# Nanobody design against a Bacillales DUF4375 domain-containing protein

Target: MTNEDYESVVQNATKFSDMSLPVWHLEITGKCLCELSNFDLIRCIRQDVFTDLATFEIIERIDEQNTPFYADIDSMELMEKLSSVNSDILSAYKSKLDKMIENVETNGLIDLADIWMFDEQKETYQGYINIIKSKIH

Starting nanobody, numbered sequentially along the chain: QVQLVESGGGLVQPRGSLRLSCAASGFTVGIAFMSWYRQAPGKEREMVSTIFSHSDRPNYSDSVKGRFTISRDNAKNTVYLHMNSLKPEDTAVYYCNARSRKLNPWGQGTQVTVSS

Here is the predicted structure of the unmutated complex.
């Protein structure tokens, strides 16, 4: 983790920790999906606010980023949080998740073989995918 | 032009029923996260019910579970809130909202008054 990466993580955490749940909830209610940050979506899942909507948008963003796993910490965090969603919500998106996973595994895993990435990051990401697979069959 | 128009509000006795309608134009309700909110005088706006076609899952606040039902008619591009067993606490202006990746329109609201 570079100093810039560390400072970004600390800065984002401080921003979210300053906003109470009721105030934050009101603020995000005024936004369309594209205006919600990845941290807003993660918080939605964590605090069970608009969970179905956040689950849908997280799947869309992962599928839109169906490129090699560069050191995109936000993409890793999105997949982690998606894997934590309740199985009955995930199962409602089974067809969409199957398509996303196929795209990630077919293109992302092949492209990872052609680019520099730590084996631990690949293993962790696949672990989240495996959790999702176990929840939706 | 993107627009939501609520209708069906009115004065009703306790334990009565009402059906609210939210007619959409300029976009398709079948691809949006559709919500009903309500706001009583002097209180914050609160979510009542949601329906999202991508998951086909309705959701309800605890205060209305079992009494209210949300439904969608794609052919009429309209979302309904079927309200049963109404209580004075349900008195509020009811607002329809739609959310998609680029849209977040609100209707002007429809008044529901349950006599005490």
């Amino acid at each position: 983790m570079t100093n810039e990466d560390y400072e970004s993580v600390v800065q984002n955490a401080t921003k979210f920790s300053d906003m109470s749940l009721p105030v934050w909830h009101l603020e995000i209610t005024g936004k369309c999906l594209c205006e919600l940050s990845n941290f807003d979506l993660i918080r939605c899942i964590r605090q069970d606010v608009f969970t179905d909507l956040a689950t849908f948008e997280i799947i869309e963003r992962i599928d839109e980023q169906n490129t090699p796993f560069y050191a995109d910490i936000d993409s890793m965090e999105l997949m982690e949080k998606l894997s934590s969603v309740n199985s009955d919500i995930l199962s409602a998106y089974k067809s969409k998740l199957d398509k996303m996973i196929e795209n990630v595994e077919t293109n992302g895993l092949i492209d990872l073989a052609d680019i520099w990435m730590f084996d631990e990051q690949k293993e962790t990401y696949q672990g989240y995918i495996n959790i999702i697979k176990s929840k939706i069959h | 032009q993107v627009q939501l128009v609520e209708s069906g509000g009115g004065l009703v006795q306790p334990r009565g029923s009402l059906r609210l309608s939210c007619a959409a134009s300029g976009f398709t309700v079948g691809i949006a996260f559709m919500s009903w909110y309500r706001q009583a005088p002097g209180k914050e706006r609160e979510m009542v019910s949601t329906i999202f076609s991508h998951s086909d899952r309705p959701n309800y606040s605890d205060s209305v579970k079992g009494r209210f039902t949300i439904s969608r008619d794609n052919a009429k591009n309209t979302v309904y809130l079927h309200m049963n067993s109404l209580k004075p606490e349900d008195t509020a202006v009811y607002y329809c909202n739609a959310r998609s990746r680029k849209l977040n329109p609100w209707g002007q609201g429809t008044q529901v008054t349950v006599s005490s």

All structures and binding outcomes here were computed, not measured.

## 1. Arg99→Val/Asn104→Val

In the nanobody's CDR3, Arg99 hydrogen-bonded to the backbone of target Ile28 and Lys31. Asn104 did likewise with target Thr29 and Gly30, and lay against Lys31 and Cys32.

This mutant was predicted to bind far more weakly than the starting design and could not be placed reliably. Valine's side chain cannot hydrogen-bond, which may explain the loss, though either change could have been responsible.

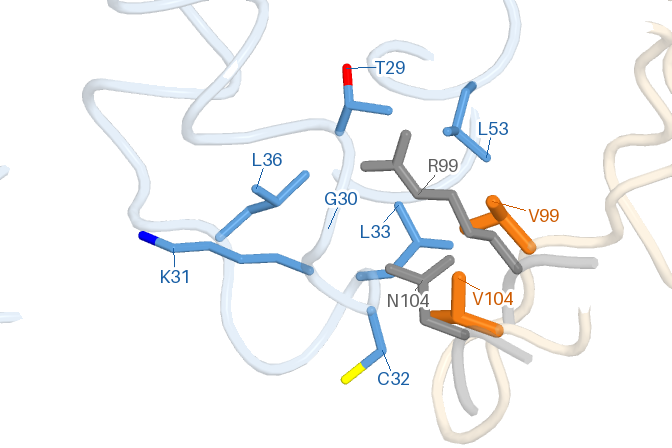
Arg99→Val/Asn104→Val near target Thr29 to Leu33, with old side chains gray, new ones orange and target residues blue. These views use one predicted model apiece and draw its polar contacts as dashes; a bond that most other predictions lack is treated as absent in the text.

## 2. Arg101→Lys

CDR3's Arg101 formed salt bridges with target Glu57 and Glu64, touched Leu33 and shared a backbone hydrogen bond with Cys34. It also sat near the like-charged target Arg61.

The mutant outperformed the start in silico and became the incumbent. Lysine retained only the Cys34 bond and the Glu57 bridge, but no longer sat close to Arg61. Reduced repulsion may have outweighed the lost contacts.

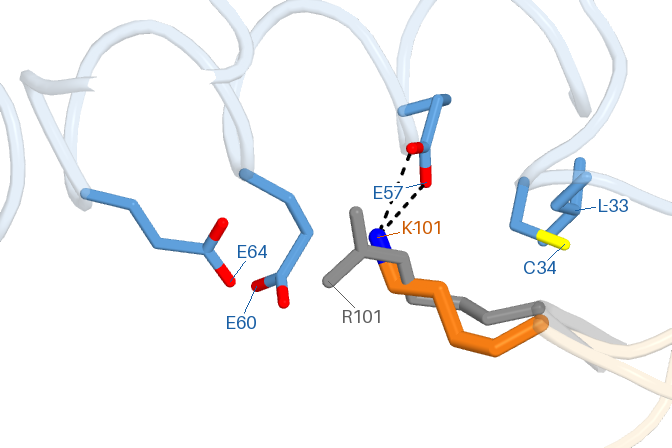
Arg101→Lys with target Leu33, Cys34, Glu57 and Glu64.

## 3. Lys102→Tyr/Leu103→Ile

Both CDR3 residues only grazed target Cys32, and Lys102 also brushed Cys34.

Predicted to bind more tightly, this mutant replaced the incumbent. Tyr102 rested against target Cys34, while Ile103 stayed marginal and Lys101 lost its salt bridge to target Glu57. The ring plausibly added useful contact surface, but neither change was tested alone.

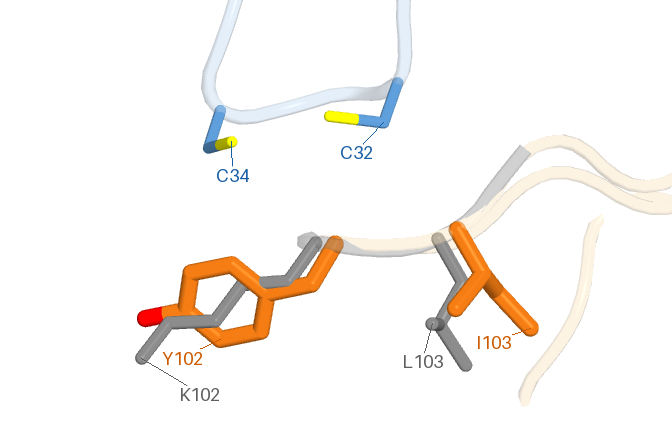
Lys102→Tyr/Leu103→Ile beside target Cys32 and Cys34.

## 4. Phe52→Asn

Phe52, in CDR2, lay against target Asp52, Leu53 and Phe56.

The mutant underperformed badly in silico, with no dependable binding geometry. A small polar amide was probably a poor substitute for a ring covering this largely hydrophobic patch of helix.

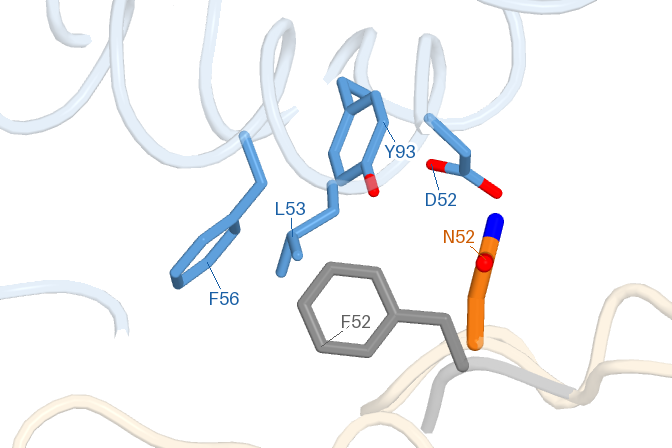
Phe52→Asn overlaid on the incumbent's pose, with target Asp52, Leu53 and Phe56.

## 5. Phe33→Trp/Ser53→Ala

CDR1's Phe33 contacted target Phe50 and Leu53, whereas CDR2's Ser53 had no consistent partner.

The pair was predicted to bind more tightly, and both changes were carried forward. Trp33 reached target Leu33, Leu53 and Phe56 and hydrogen-bonded to Asp52, while Ala53 made no lasting contact. Lys101 regained its bridge to target Glu57 and leaned on Cys34. Meanwhile, Phe52 gave up target Leu53 and Phe56, and Ser55 lost its hydrogen bond to target Asp52.

Tryptophan offers both a broad nonpolar face and an NH donor, which seemed to suit hydrophobic residues bordered by a carboxylate. A contribution from Ala53 could not be excluded.

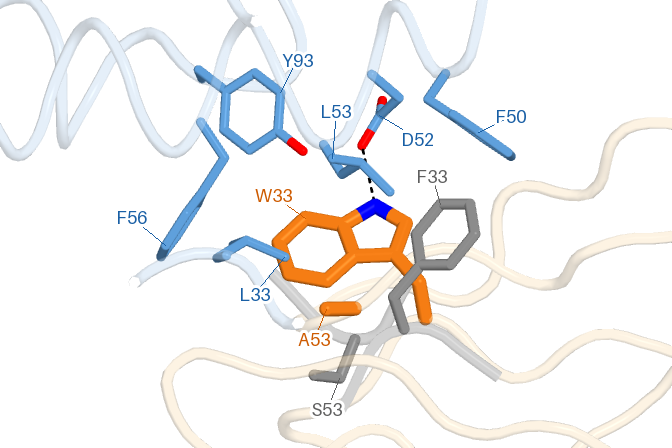
Phe33→Trp/Ser53→Ala with target Leu33, Phe50, Asp52, Leu53 and Phe56.

## 6. Arg57→His/Arg99→Val

CDR2's Arg57 formed a salt bridge with target Asp52 and touched Ala92. Arg99, besides its hydrogen bonds, now lay along target Phe50 and Leu53.

Predicted binding was much weaker than the incumbent's. His57 kept only target Ala92, and Val99 only target Leu53. Trp33's hydrogen bond moved from target Asp52 to Tyr93, Phe52 picked up target Ala92 and Tyr93, and Asn104 lost target Gly30 and Cys32. Removing polar anchors from both loops probably unsettled the interface, although their shares could not be separated.

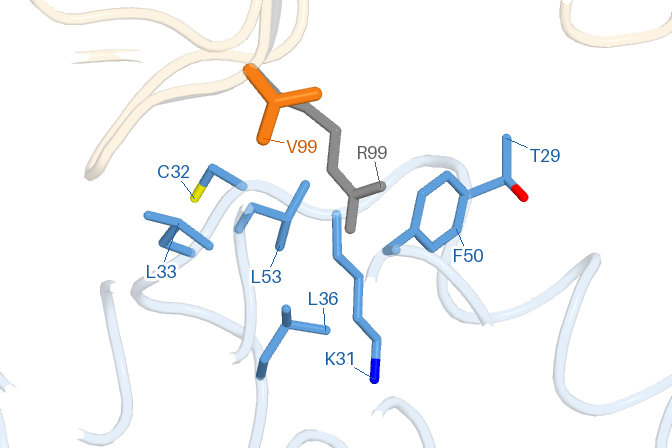
The Arg99→Val change with target Lys31, Phe50 and Leu53.

## 7. Arg99→Met/Lys101→Phe

Arg99 held the target backbone at Ile28 and Lys31, while Lys101 engaged target Cys34 and paired with Glu57.

In silico, this mutant fell far short of the incumbent, and its placement was uncertain. Methionine preserved some of arginine's length but none of its side-chain donors, and phenylalanine offered no charge to the glutamate. Either loss might have sufficed.

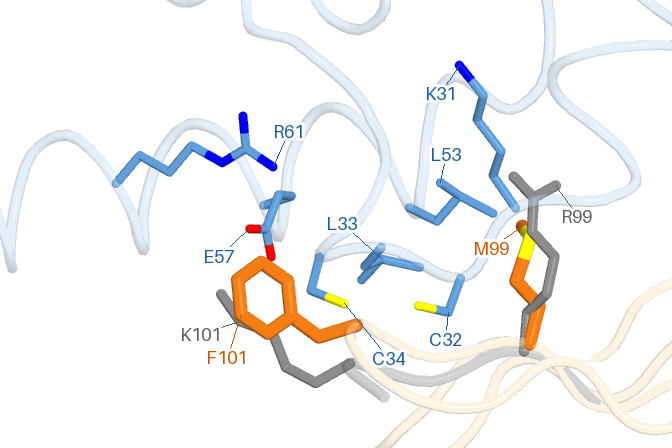
Arg99→Met/Lys101→Phe overlaid on the incumbent's pose, with target Lys31, Cys34, Glu57 and Arg61.

## 8. Trp33→Leu

Trp33 covered target Leu33, Leu53 and Phe56 and donated a hydrogen bond to Asp52.

With leucine, the nanobody was predicted to bind far more weakly, and no trustworthy pose emerged. Hydrophobicity alone was apparently insufficient without the indole's breadth and NH group.

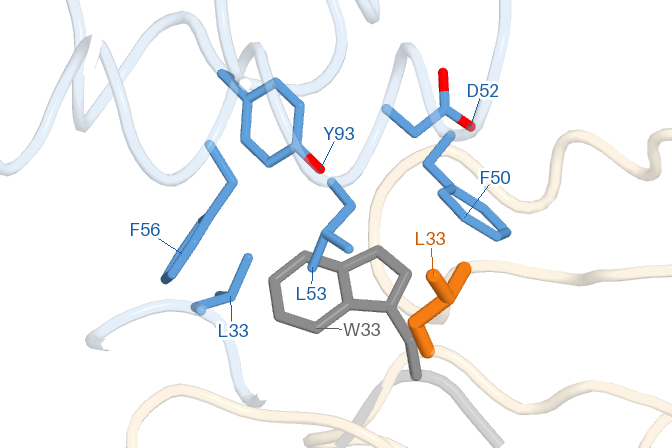
Trp33→Leu with target Leu33, Asp52, Leu53 and Phe56.

## 9. Trp33→Val

This change replaced the same tryptophan, which spanned target Leu33, Asp52, Leu53 and Phe56, with a short branched side chain.

It underperformed by a wide margin in silico, again without a reliable placement. Valine presumably left much of the patch uncovered. Since the original phenylalanine had supported a defined interface, both aliphatic variants pointed to a preference for a large ring.

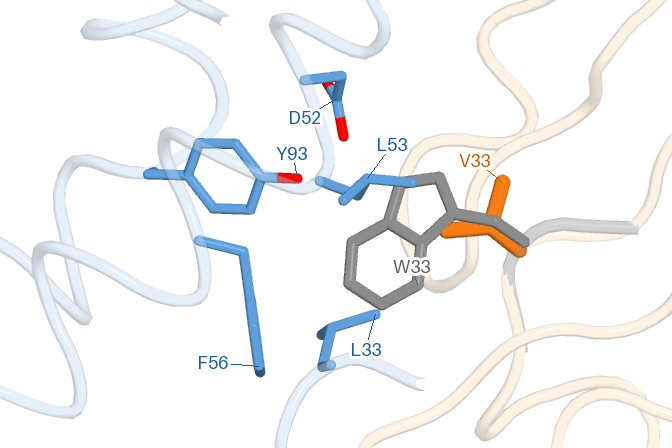
Trp33→Val overlaid on the incumbent's pose, with target Leu33, Asp52, Leu53 and Phe56.

## 10. Lys101→Val/Tyr102→Val

Both residues rested on target Cys34, with Lys101 adding its backbone hydrogen bond there and its salt bridge to Glu57.

The mutant was predicted to bind much more weakly, and the complex was poorly defined. Losing the charge, losing the ring or constraining the loop with adjacent β-branched residues could each have contributed.

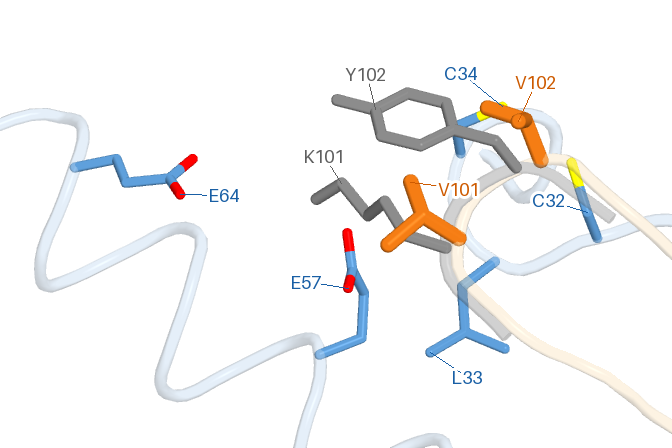
Lys101→Val/Tyr102→Val overlaid on the incumbent's pose, with target Cys34 and Glu57.

## 11. Phe52→His

In the incumbent, Phe52's only steady partner was target Asp52.

The histidine mutant underperformed heavily in silico and settled into no convincing pose. So modest a contact did not explain this. The larger, less polar phenyl ring may have helped position neighboring nanobody residues.

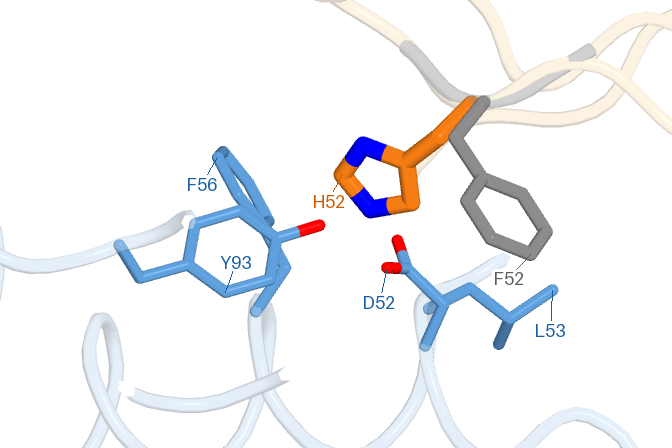
Phe52→His overlaid on the incumbent's pose, with target Asp52, Leu53, Phe56 and Tyr93.

## 12. Phe52→Leu/Arg57→Leu

These CDR2 residues both met target Asp52, Phe52 through close contact and Arg57 through a salt bridge. Arg57 also touched target Ala92.

Far weaker binding was predicted. Leu52 still reached target Asp52, but Leu57 merely skimmed target Asp88 and Ala92. Trp33 lost its hydrogen bond, and Arg99 slipped off target Phe50. Depriving the aspartate of its polar partners was a plausible cost, though the missing phenyl ring could also have mattered.

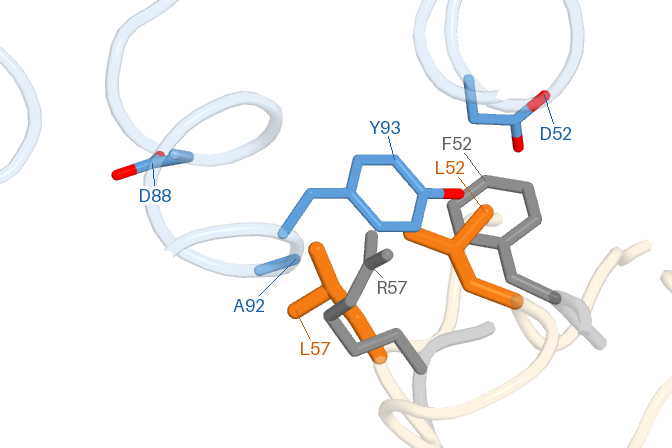
Phe52→Leu/Arg57→Leu with target Asp52, Asp88 and Ala92.

## 13. Asn104→Met

Asn104 hydrogen-bonded to the backbone of target Thr29 and Gly30 and nestled against Lys31 and Cys32.

The mutant was predicted to bind more weakly, though the drop was smaller than for the other rejected mutants. Methionine touched target Gly30, Lys31 and Cys32 without hydrogen-bonding, and Lys101 no longer leaned on target Cys34. Nonpolar contact seemingly could not make up for the amide's bonds.

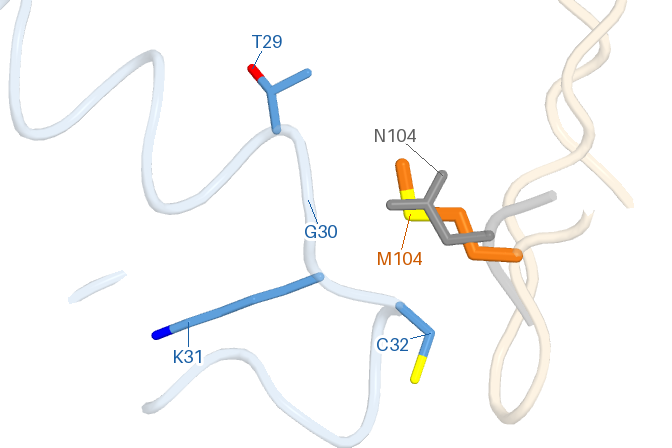
Asn104→Met with target Thr29, Gly30, Lys31 and Cys32.

## 14. Phe52→Ser/Ile103→Val

Phe52 sat against target Asp52, while Ile103 had only a glancing contact with target Cys32.

This pair underperformed severely in silico and lacked a credible pose. Given the earlier single changes at nanobody position 52, serine was the likelier cause, but Val103 was never tested separately.

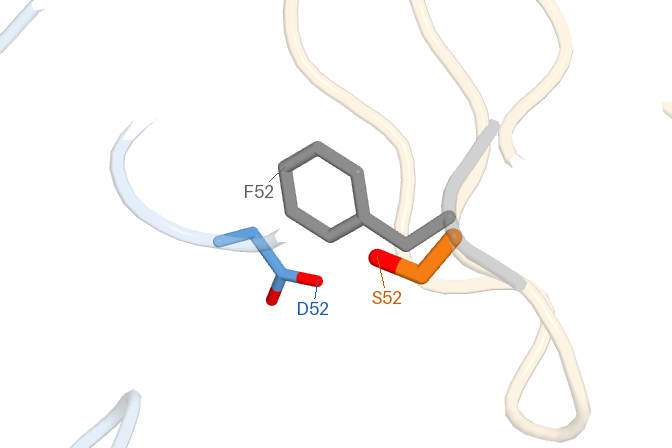
Phe52→Ser overlaid on the incumbent's pose, with target Asp52.

## 15. Phe52→Ile

Here the phenyl ring beside target Asp52 was exchanged for a branched hydrophobic group.

The result was predicted to bind far more weakly. Ile52 still touched target Asp52, but the nanobody shifted on the target. Together with the other substitutions here, this suggested that phenylalanine's flat shape mattered as well as its nonpolar character.

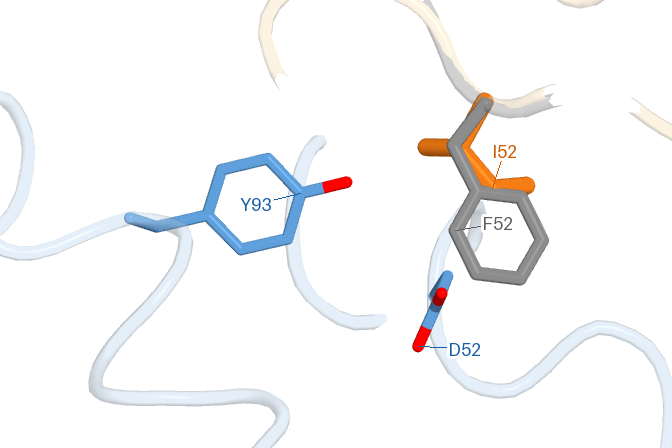
Phe52→Ile with target Asp52 and Tyr93.

## 16. Arg99→Ile

Arg99 combined hydrogen bonds to the backbone of target Ile28 and Lys31 with contacts along Phe50 and Leu53.

The mutant greatly underperformed the incumbent in silico. Ile99 touched target Cys32 and Leu53 but made no hydrogen bonds. Trp33 moved off target Leu33 and Phe56 toward Phe50, and touched Asp52 without bonding to it. This isolated change suggested that arginine's reach and donors both anchored CDR3 and helped seat the tryptophan.

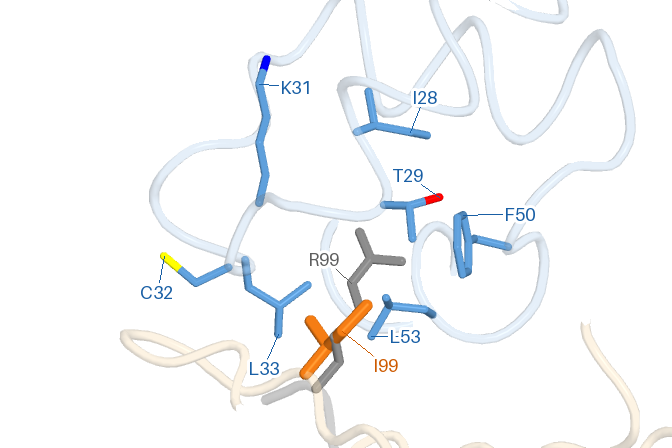
Arg99→Ile with target Ile28, Lys31, Cys32, Phe50 and Leu53.

## The best design and what the target favors

Mutant 5 was the best overall, carrying Phe33→Trp/Ser53→Ala/Arg101→Lys/Lys102→Tyr/Leu103→Ile. It had a confidently modelled interface and was predicted to bind far more tightly than the start.

Final sequence: QVQLVESGGGLVQPRGSLRLSCAASGFTVGIAWMSWYRQAPGKEREMVSTIFAHSDRPNYSDSVKGRFTISRDNAKNTVYLHMNSLKPEDTAVYYCNARSKYINPWGQGTQVTVSS

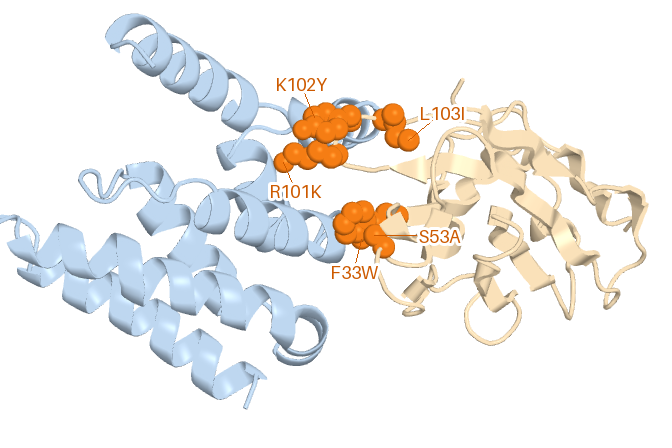
The final complex, with the target pale blue, the nanobody pale orange and side chains that differ from the start as orange spheres.

The predictions favored a large aromatic at nanobody position 33, with tryptophan covering target Leu33, Leu53 and Phe56 and bonding to Asp52. In CDR2, they favored phenylalanine at 52 despite its sparse contacts, and arginine at 57 opposite target Asp52, although that arginine was only replaced in double mutants.

In CDR3, they favored side chains that hydrogen-bond to the target backbone between Ile28 and Lys31, namely Arg99 and Asn104. Ser100 and Lys101 added backbone pairing with target Leu33 and Cys34. Lysine was preferred to arginine at 101, near target Glu57, and the best design placed Tyr102 against target Cys34.

The changes to avoid, according to these predictions, were trading the polar anchors for hydrophobic side chains and replacing the rings at nanobody positions 33 and 52 with smaller groups.